How do you grip a surface where exposed leucines and valines sit right beside acidic side chains? A binder has to cover the greasy parts while leaving the carboxylates and backbone groups with water or a suitable partner. That is the problem at this site on a DUF7768 domain-containing protein from Bacillota, made up of a helix face, neighbouring strands and loops.

Target sequence: MTRNPNYKPLVFISSPFSGDVESNIVKARKYCRFAVDNGYIPVAPHLLYPQFMNEKNERDSALHMGIVLLGKCEEVWVFGDTLSEGMLQEVLQAEYWGKIVRCFNEACEEVKHA

Starting nanobody (VHH): QVQLQESGGGLVQPGGSLRLSCAASGFTFFLFIMSWVRQAPGEGREWVSDINRSGTETFYADSVKGRFTIARDNVKNTLYLLMDSLKSDDTAVYYCARSESVKRGAPLDQLRHWGQGTQVTVSS

The two are predicted to dock like this:
Amino acid sequence: MTRNPNYKPLVFISSPFSGDVESNIVKARKYCRFAVDNGYIPVAPHLLYPQFMNEKNERDSALHMGIVLLGKCEEVWVFGDTLSEGMLQEVLQAEYWGKIVRCFNEACEEVKHA
Amino acid sequence: QVQLQESGGGLVQPGGSLRLSCAASGFTFFLFIMSWVRQAPGEGREWVSDINRSGTETFYADSVKGRFTIARDNVKNTLYLLMDSLKSDDTAVYYCARSESVKRGAPLDQLRHWGQGTQVTVSS
Repeated sequence: MTRNPNYKPLVFISSPFSGDVESNIVKARKYCRFAVDNGYIPVAPHLLYPQFMNEKNERDSALHMGIVLLGKCEEVWVFGDTLSEGMLQEVLQAEYWGKIVRCFNEACEEVKHA
Repeated sequence: QVQLQESGGGLVQPGGSLRLSCAASGFTFFLFIMSWVRQAPGEGREWVSDINRSGTETFYADSVKGRFTIARDNVKNTLYLLMDSLKSDDTAVYYCARSESVKRGAPLDQLRHWGQGTQVTVSS
């Protein structure tokens, strides 16, 4: 009886994209690195889909595809002070599915509340 | 489960003050815009005030502007409404509500979770 020594849980990375897109991409990459360093497999649709999907015509489709990937993740990690509409939908869906939601500031320090 | 519990209502004379509290649990409180809504006897629900996630931006219905102050404590997971210069027209059940919108001034149908309310009665 052995467990897979390479198993790592999937975590959904929820952070801003729109607005200052270049800065937000850099921050999202940092958040993904943080997840890797902590033994998780980061899932960041907002780093992936904009590379090949049209933001003007396909935003709703990309959001839906991201929610499908969220369904495969064990946890959702929300970064920063700003909550976009897309991030809110991700949090609400995670709540509906009973997934663990954890919040971090932009320095990747977990925000804890009693 | 999302739980919201209001307290602090009571009977007060015109011109008086009350502070309402709302204890929140079962969700990550600081992620959400929070609202106060009231319902006078025989009337529909009336939006009163919103506060953003950090507590730095507030919005008020014209009927309470300048008299009411909304605040939140994200460490204690508590929403507040400080009511000053109360009038008989302020008599209502006051509800704490969680907004499912990223924008202030959300329509009532975006307030998906509500407390049971606390009665405020302003009479001489």

Numbering runs sequentially along each chain and follows no antibody scheme. Every structure and every statement about binding here comes from computation, with no experimental measurement behind it.

In the starting model, the binder's CDR1 supplies hydrophobic contacts: Phe30 lies against target Cys103, Val111 and His113, Leu31 against target Val91 and Cys103, and Phe32 against Leu88 and Leu92 of the target helix. Arg53 in CDR2 hydrogen bonds to the backbone of target Asp81 and leans on Leu83. In CDR3, Arg98 forms a salt bridge with target Glu95, while Glu100 and Val102 rest on the helix.

The first step, Arg104Pro + Pro107Asn in CDR3, is expected to enhance affinity. Neither position holds a stable contact with the target before or after, and a backbone hydrogen bond from framework Asn74 to target His113 disappears, so the contacts do not explain the gain. Moving a proline may alter the loop's preferred shape, but neither substitution can be credited alone. Both are carried forward.

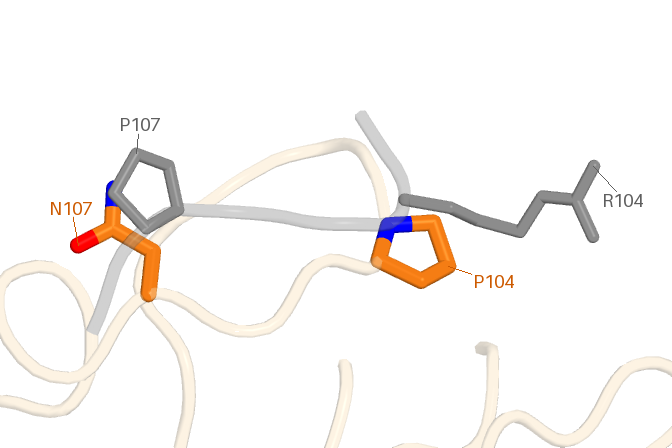
Arg104Pro + Pro107Asn, with old side chains gray and new ones orange; target residues, blue in the close-ups, are too distant to appear here. Here and below, any dashes link polar atoms that lie close in one sampled model; the description keeps to bonds found in a majority of the models.

Arg53Ile, in CDR2, is expected to reduce affinity sharply relative to the best design so far. Isoleucine touches target Thr82, and binder Leu31 picks up target Leu83, but the arginine's hydrogen bond to the Asp81 backbone and its own contact with Leu83 are gone. A short, branched hydrocarbon probably cannot stand in for a long chain with a donor at its tip.

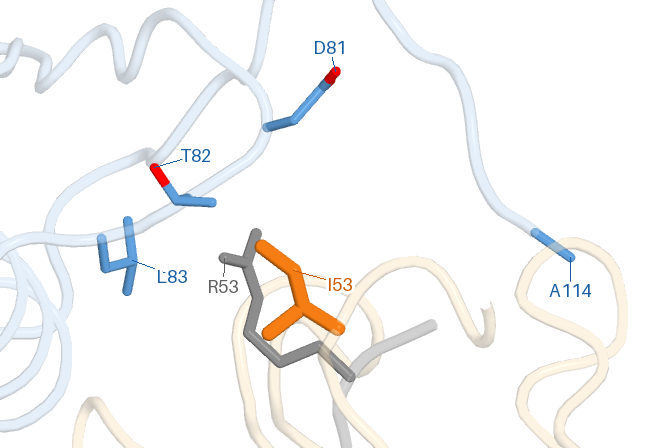
Arg53Ile beside target Asp81, Thr82, Leu83 and Ala114.

With Ser101Phe in CDR3, a large reduction in affinity is expected. The serine only grazes target Leu88, and with phenylalanine the binder cannot be placed reliably on the target. The ring may crowd the interface or distort the loop, though there are no trustworthy new contacts to check that against.

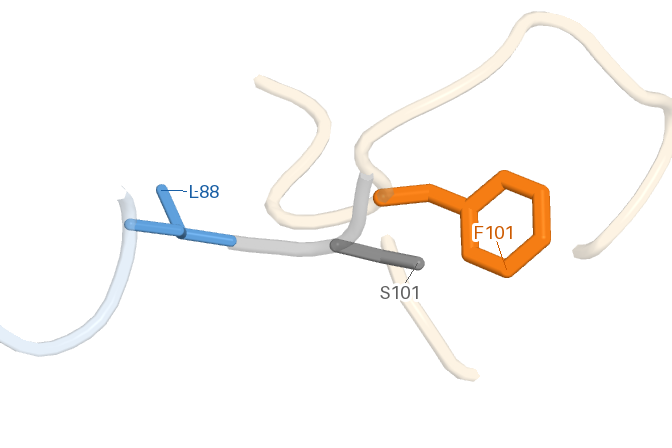
Ser101Phe with target Leu88.

The next step, Glu100Phe + Val102Trp in CDR3, is expected to reduce affinity greatly. Beforehand, Glu100 lies on target Leu92, close to the like charge of Glu95, and Val102 sits against target Glu85 and Leu88. Afterwards, no dependable binding arrangement emerges. Excess bulk along the helix is plausible, but this pair cannot show which ring is responsible.

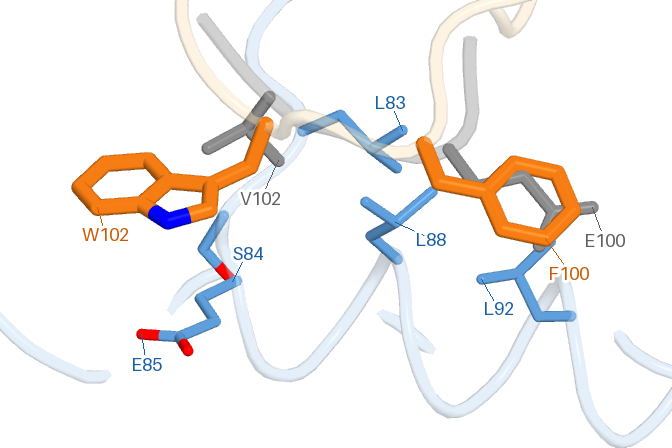
Glu100Phe + Val102Trp near target Leu83, Ser84, Glu85, Leu88 and Leu92.

Phe30Trp + Val102Tyr changes CDR1 and CDR3 together, and the expected result is much reduced affinity. The original residues cover separate target patches, Phe30 at Cys103, Val111 and His113, and Val102 at Glu85 and Leu88. Both replacements are larger, and the modelled complex becomes too uncertain to say whether one or both fail to fit.

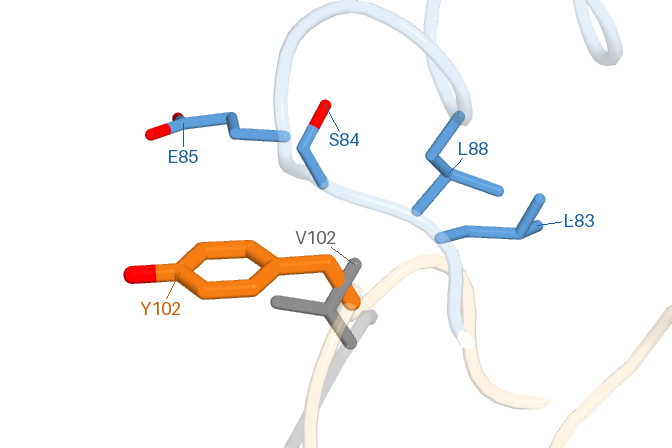
The Val102Tyr substitution with target Leu83, Ser84, Glu85 and Leu88.

In CDR1, Phe30Ser + Phe32Asn is expected to reduce affinity severely. It removes the ring lying on the target's Cys103 patch along with the ring covering target Leu88 and Leu92, and no convincing placement remains. Small polar side chains are poor partners for exposed hydrocarbon, so lost hydrophobic burial is a reasonable inference for the pair.

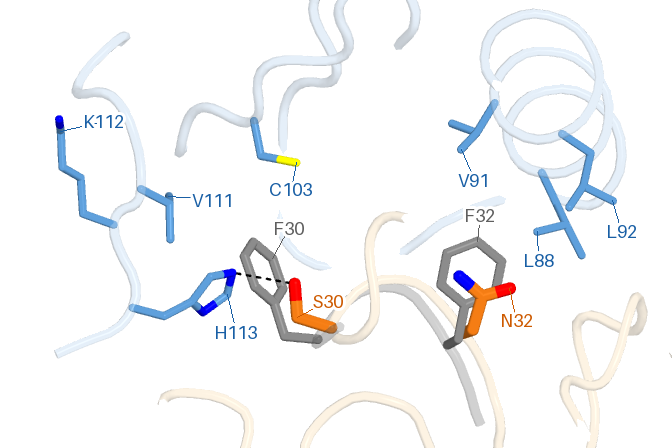
Phe30Ser + Phe32Asn among target Leu88, Val91, Leu92, Cys103, Val111 and His113.

For Leu31Met + Arg53Phe, spanning CDR1 and CDR2, the expectation is a steep reduction in affinity. Leu31 normally meets target Val91 and Cys103, and Arg53 donates a hydrogen bond to the target's Asp81 backbone, which a phenylalanine side chain cannot do. That echoes Arg53Ile, but the new complex is unreliable and the methionine may contribute too.

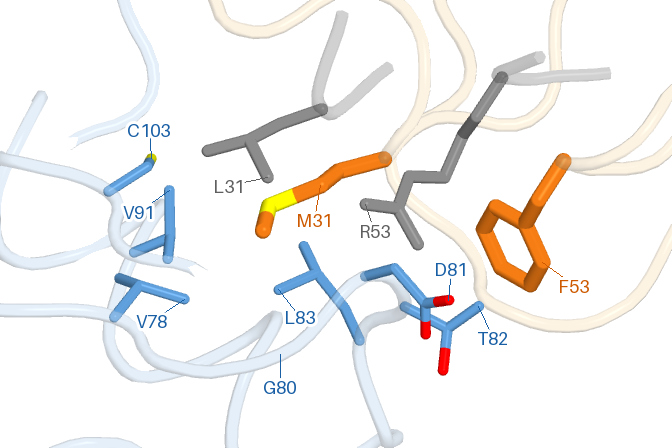
Leu31Met + Arg53Phe with target Val78, Asp81, Leu83, Val91 and Cys103.

Phe30Leu, in CDR1, is expected to enhance affinity. Leucine keeps the same target partners, Cys103, Val111 and His113, and its neighbour Leu31 now also reaches Val78 on a target strand. A smaller side chain that is still hydrophobic may let the loop settle closer. This substitution joins Arg104Pro + Pro107Asn in the best design so far.

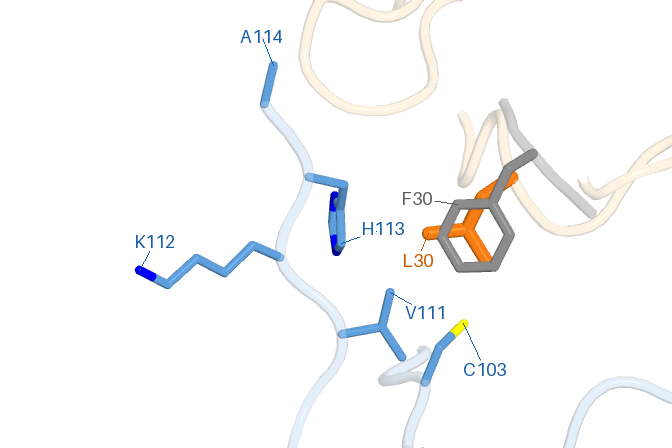
Phe30Leu beside target Cys103, Val111, Lys112, His113 and Ala114.

On that background, Arg53Lys should leave predicted affinity essentially unchanged. Lysine reproduces both the hydrogen bond to the target's Asp81 backbone and the contact with Leu83. A flexible stalk ending in a positively charged donor seems to be enough here. With no clear gain, arginine stays.

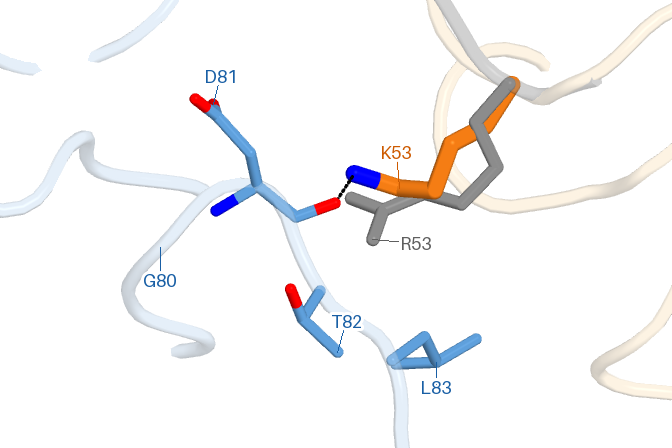
Arg53Lys next to target Gly80, Asp81, Thr82 and Leu83.

A large reduction in affinity is expected from Leu31Lys in CDR1. Leucine sits among target Val78, Val91 and Cys103, whereas lysine lies against Leu88 in a complex where the binder docks differently. Burying a charge in a nonpolar patch is costly, which likely explains the rearrangement.

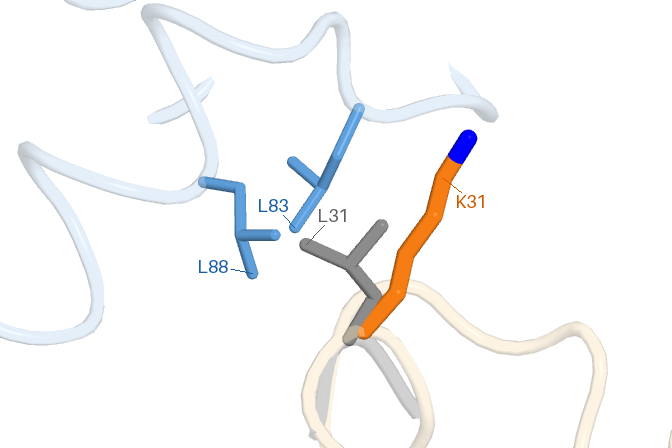
Leu31Lys with target Leu83 and Leu88, the previous binder superimposed on the new pose.

Glu100Arg reverses a charge in CDR3 and is expected to reduce affinity. On paper it looks attractive: the like-charge pairing with target Glu95 goes, contact with Leu92 survives, and binder Val102 gains target Leu83. These contacts do not account for the loss. One possibility is that another positive charge sits poorly near the binder's own Arg98.

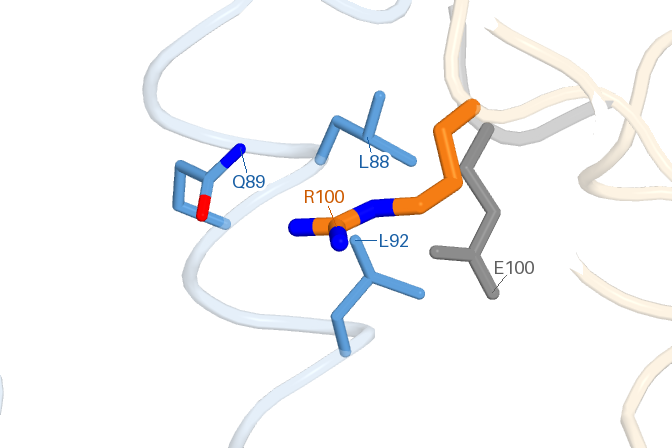
Glu100Arg alongside target Leu88, Gln89 and Leu92.

Little change in affinity is expected from Val102Ile. In the best design so far, this CDR3 valine touches target Ser84, Glu85 and Leu88, and isoleucine touches the same residues. There is apparently room for an extra carbon but no reward for it, so valine is retained.

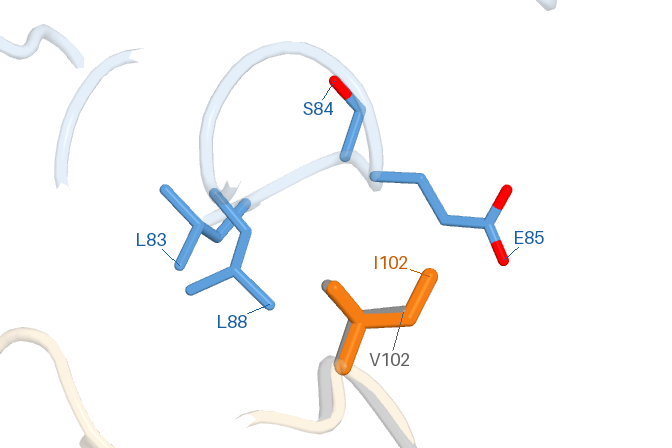
Val102Ile with target Leu83, Ser84, Glu85 and Leu88.

Back in CDR1, Phe32Met is expected to reduce affinity. The ring at this stage spans Leu88, Val91 and Leu92 on the target helix, while methionine holds only Leu88. Binder Glu100 is no longer close to target Glu95, but any relief is insufficient. A broad, rigid ring probably covers this face better than a thin, flexible chain.

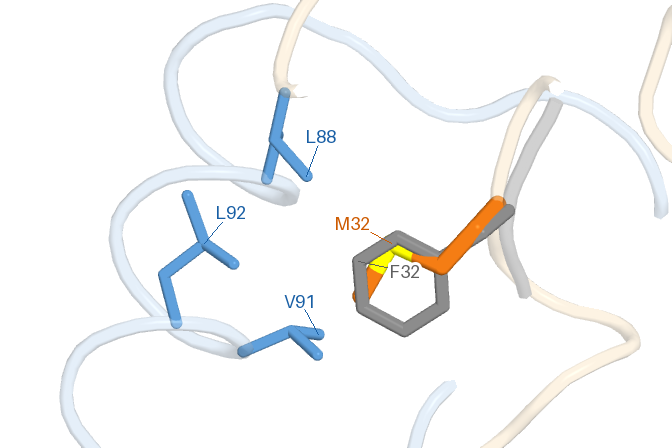
Phe32Met against target Leu88, Val91 and Leu92.

One position earlier, Leu31Asn brings an expected reduction in affinity. Leucine's firm contacts with target Val78, Val91 and Cys103 give way to glancing ones with those residues and with Leu83 and Val101. Asparagine is similarly branched but smaller and polar, so it presumably gives up water without filling the patch.

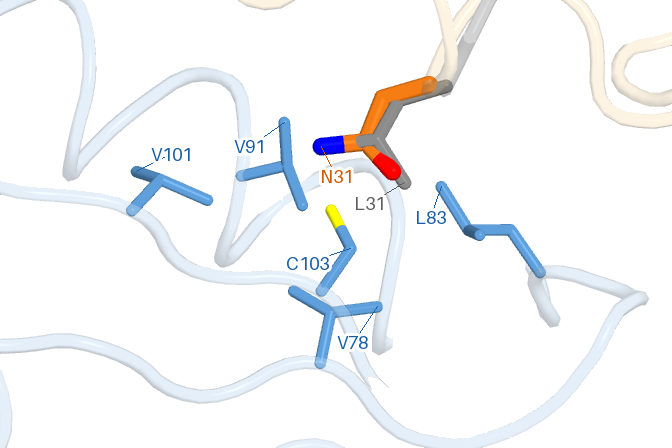
Leu31Asn amid target Val78, Leu83, Val91, Val101 and Cys103.

The step Arg53Trp, in CDR2, is expected to reduce affinity substantially. Tryptophan still hydrogen bonds to the backbone of target Asp81, but it rests on Asp81 and Thr82 instead of Leu83. The hydrogen bond alone is therefore not enough. Taken with the other variants, this suggests that the slim shape or positive charge shared by arginine and lysine matters as well.

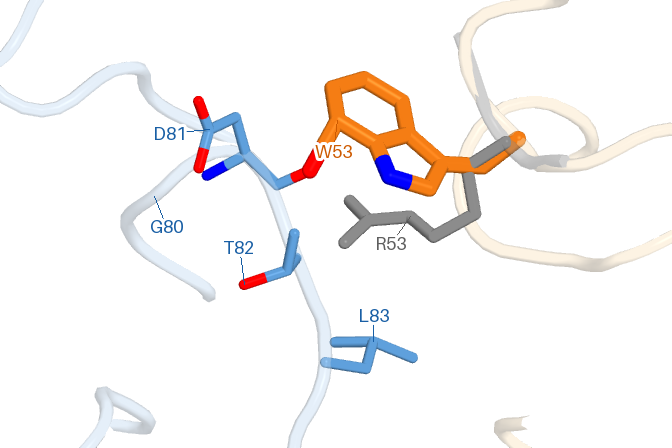
Arg53Trp by target Gly80, Asp81, Thr82 and Leu83.

With Glu100Phe alone, affinity is expected to stay about level. The CDR3 ring keeps contact with target Leu92 and removes the like charge near Glu95, while target Leu83 gains binder Val102 and loses binder Arg53. The substitution is not kept, but it casts suspicion on the tryptophan in Glu100Phe + Val102Trp, with the caveat that that pair precedes Phe30Leu.

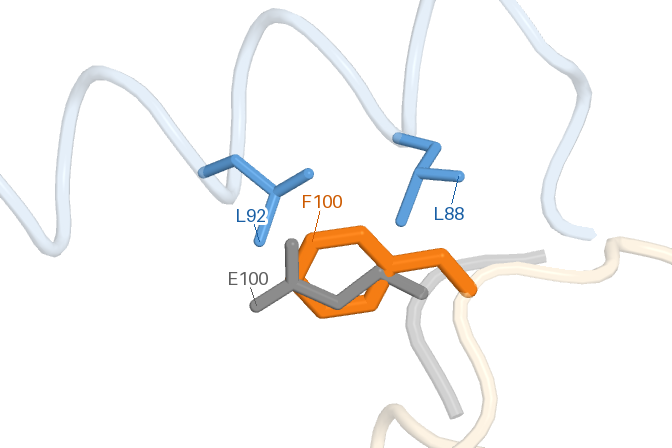
Glu100Phe with target Leu88 and Leu92.

Arg98Leu, also in CDR3, is expected to reduce affinity markedly. The salt bridge to target Glu95 vanishes, and leucine finds no lasting partner. Glu95 instead takes hydrogen bonds from binder Thr28, touches binder Phe32 and is no longer near binder Glu100. These adjustments do not make up the difference, which points to the charge pair as an important anchor.

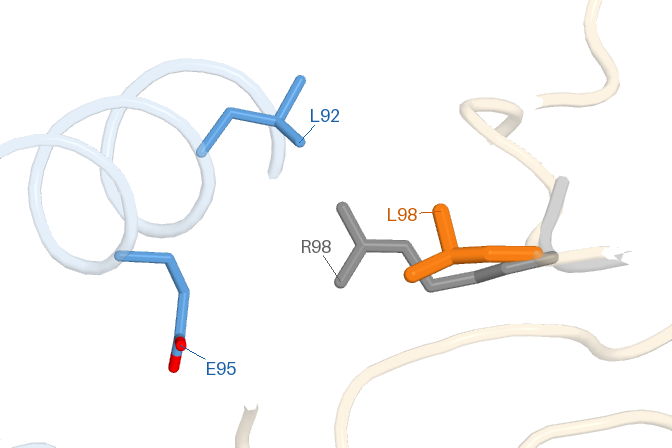
Arg98Leu near target Leu92 and Glu95.

For Thr28Met in CDR1, no appreciable shift in affinity is predicted. Threonine just brushes target Val101 and Cys103, while methionine makes fuller contact with Cys103 and His113. Meanwhile binder Phe32 loses target Val91, so the gain and loss may cancel. Threonine remains.

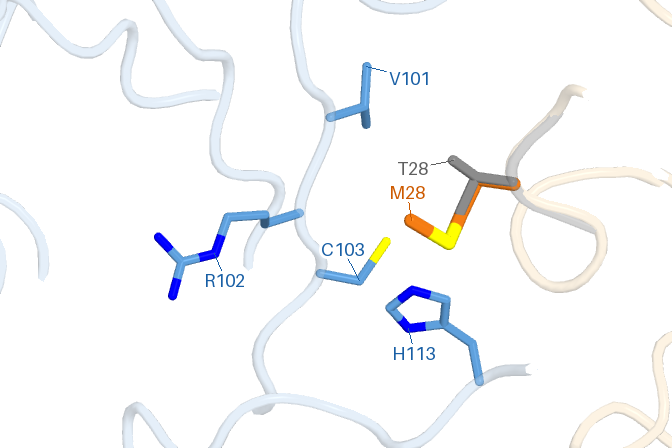
Thr28Met beside target Val101, Arg102, Cys103 and His113.

Phe32Tyr adds a hydroxyl in CDR1 and is expected to reduce affinity. Tyrosine keeps target Leu88 and Leu92 and both touches and hydrogen bonds to Glu95, but it loses Val91. Glu95 also gains hydrogen bonds from binder Thr28 and loses its proximity to binder Glu100. Since methionine at position 32 also gives up Val91, hydrophobic coverage may be worth more here than new polar bonds, which must compete with water.

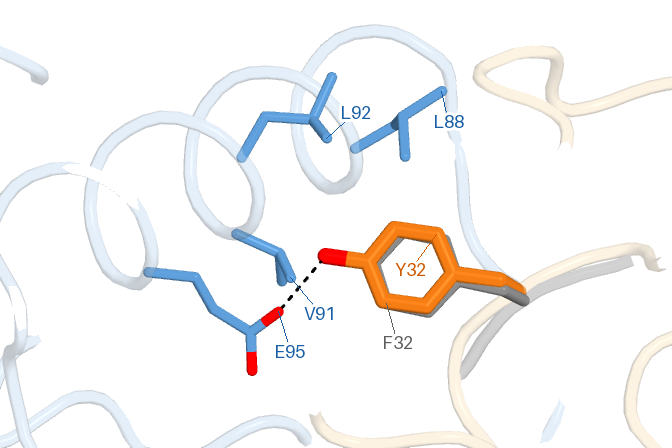
Phe32Tyr with target Leu88, Val91, Leu92 and Glu95.

The best design overall is Phe30Leu + Arg104Pro + Pro107Asn. Together these substitutions are expected to enhance affinity greatly over the start. The interface is modelled with confidence and includes a backbone-to-backbone hydrogen bond between framework Val75 and target Ala114.

Final sequence: QVQLQESGGGLVQPGGSLRLSCAASGFTFLLFIMSWVRQAPGEGREWVSDINRSGTETFYADSVKGRFTIARDNVKNTLYLLMDSLKSDDTAVYYCARSESVKPGANLDQLRHWGQGTQVTVSS

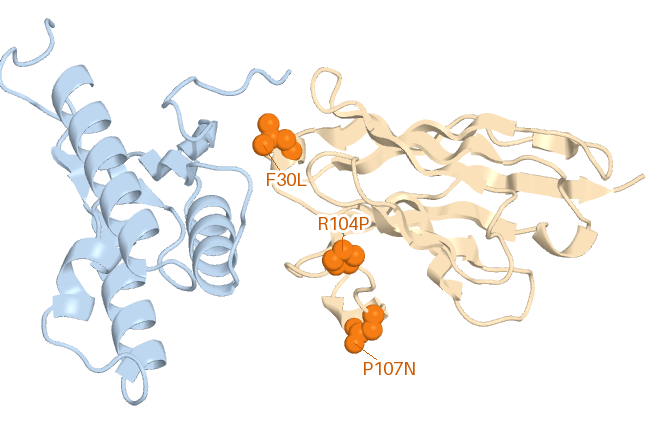
The whole final complex, with the target pale blue, the binder pale orange and the side chains of Phe30Leu + Arg104Pro + Pro107Asn as orange spheres.

For this target, the predictions favor a hydrophobic CDR1 supported by positive side chains from the other loops. That means leucine at binder position 30 for target Cys103, Val111 and His113, leucine at 31 for Val78, Val91 and Cys103, and phenylalanine at 32 across Leu88, Val91 and Leu92. They favor arginine or lysine at 53 for the target's Asp81 backbone, and arginine at 98 for its Glu95. Elsewhere in CDR3, valine or isoleucine suits 102, glutamate or phenylalanine suits 100, and Pro104 with Asn107 helps without steady target contact.

The predictions argue against polar or charged residues at binder position 31, methionine or tyrosine at 32, isoleucine or aromatics at 53, arginine at 100 and losing the salt bridge at 98. Large rings also look risky at 101 and probably at 102, although those at 102 appear only in paired substitutions.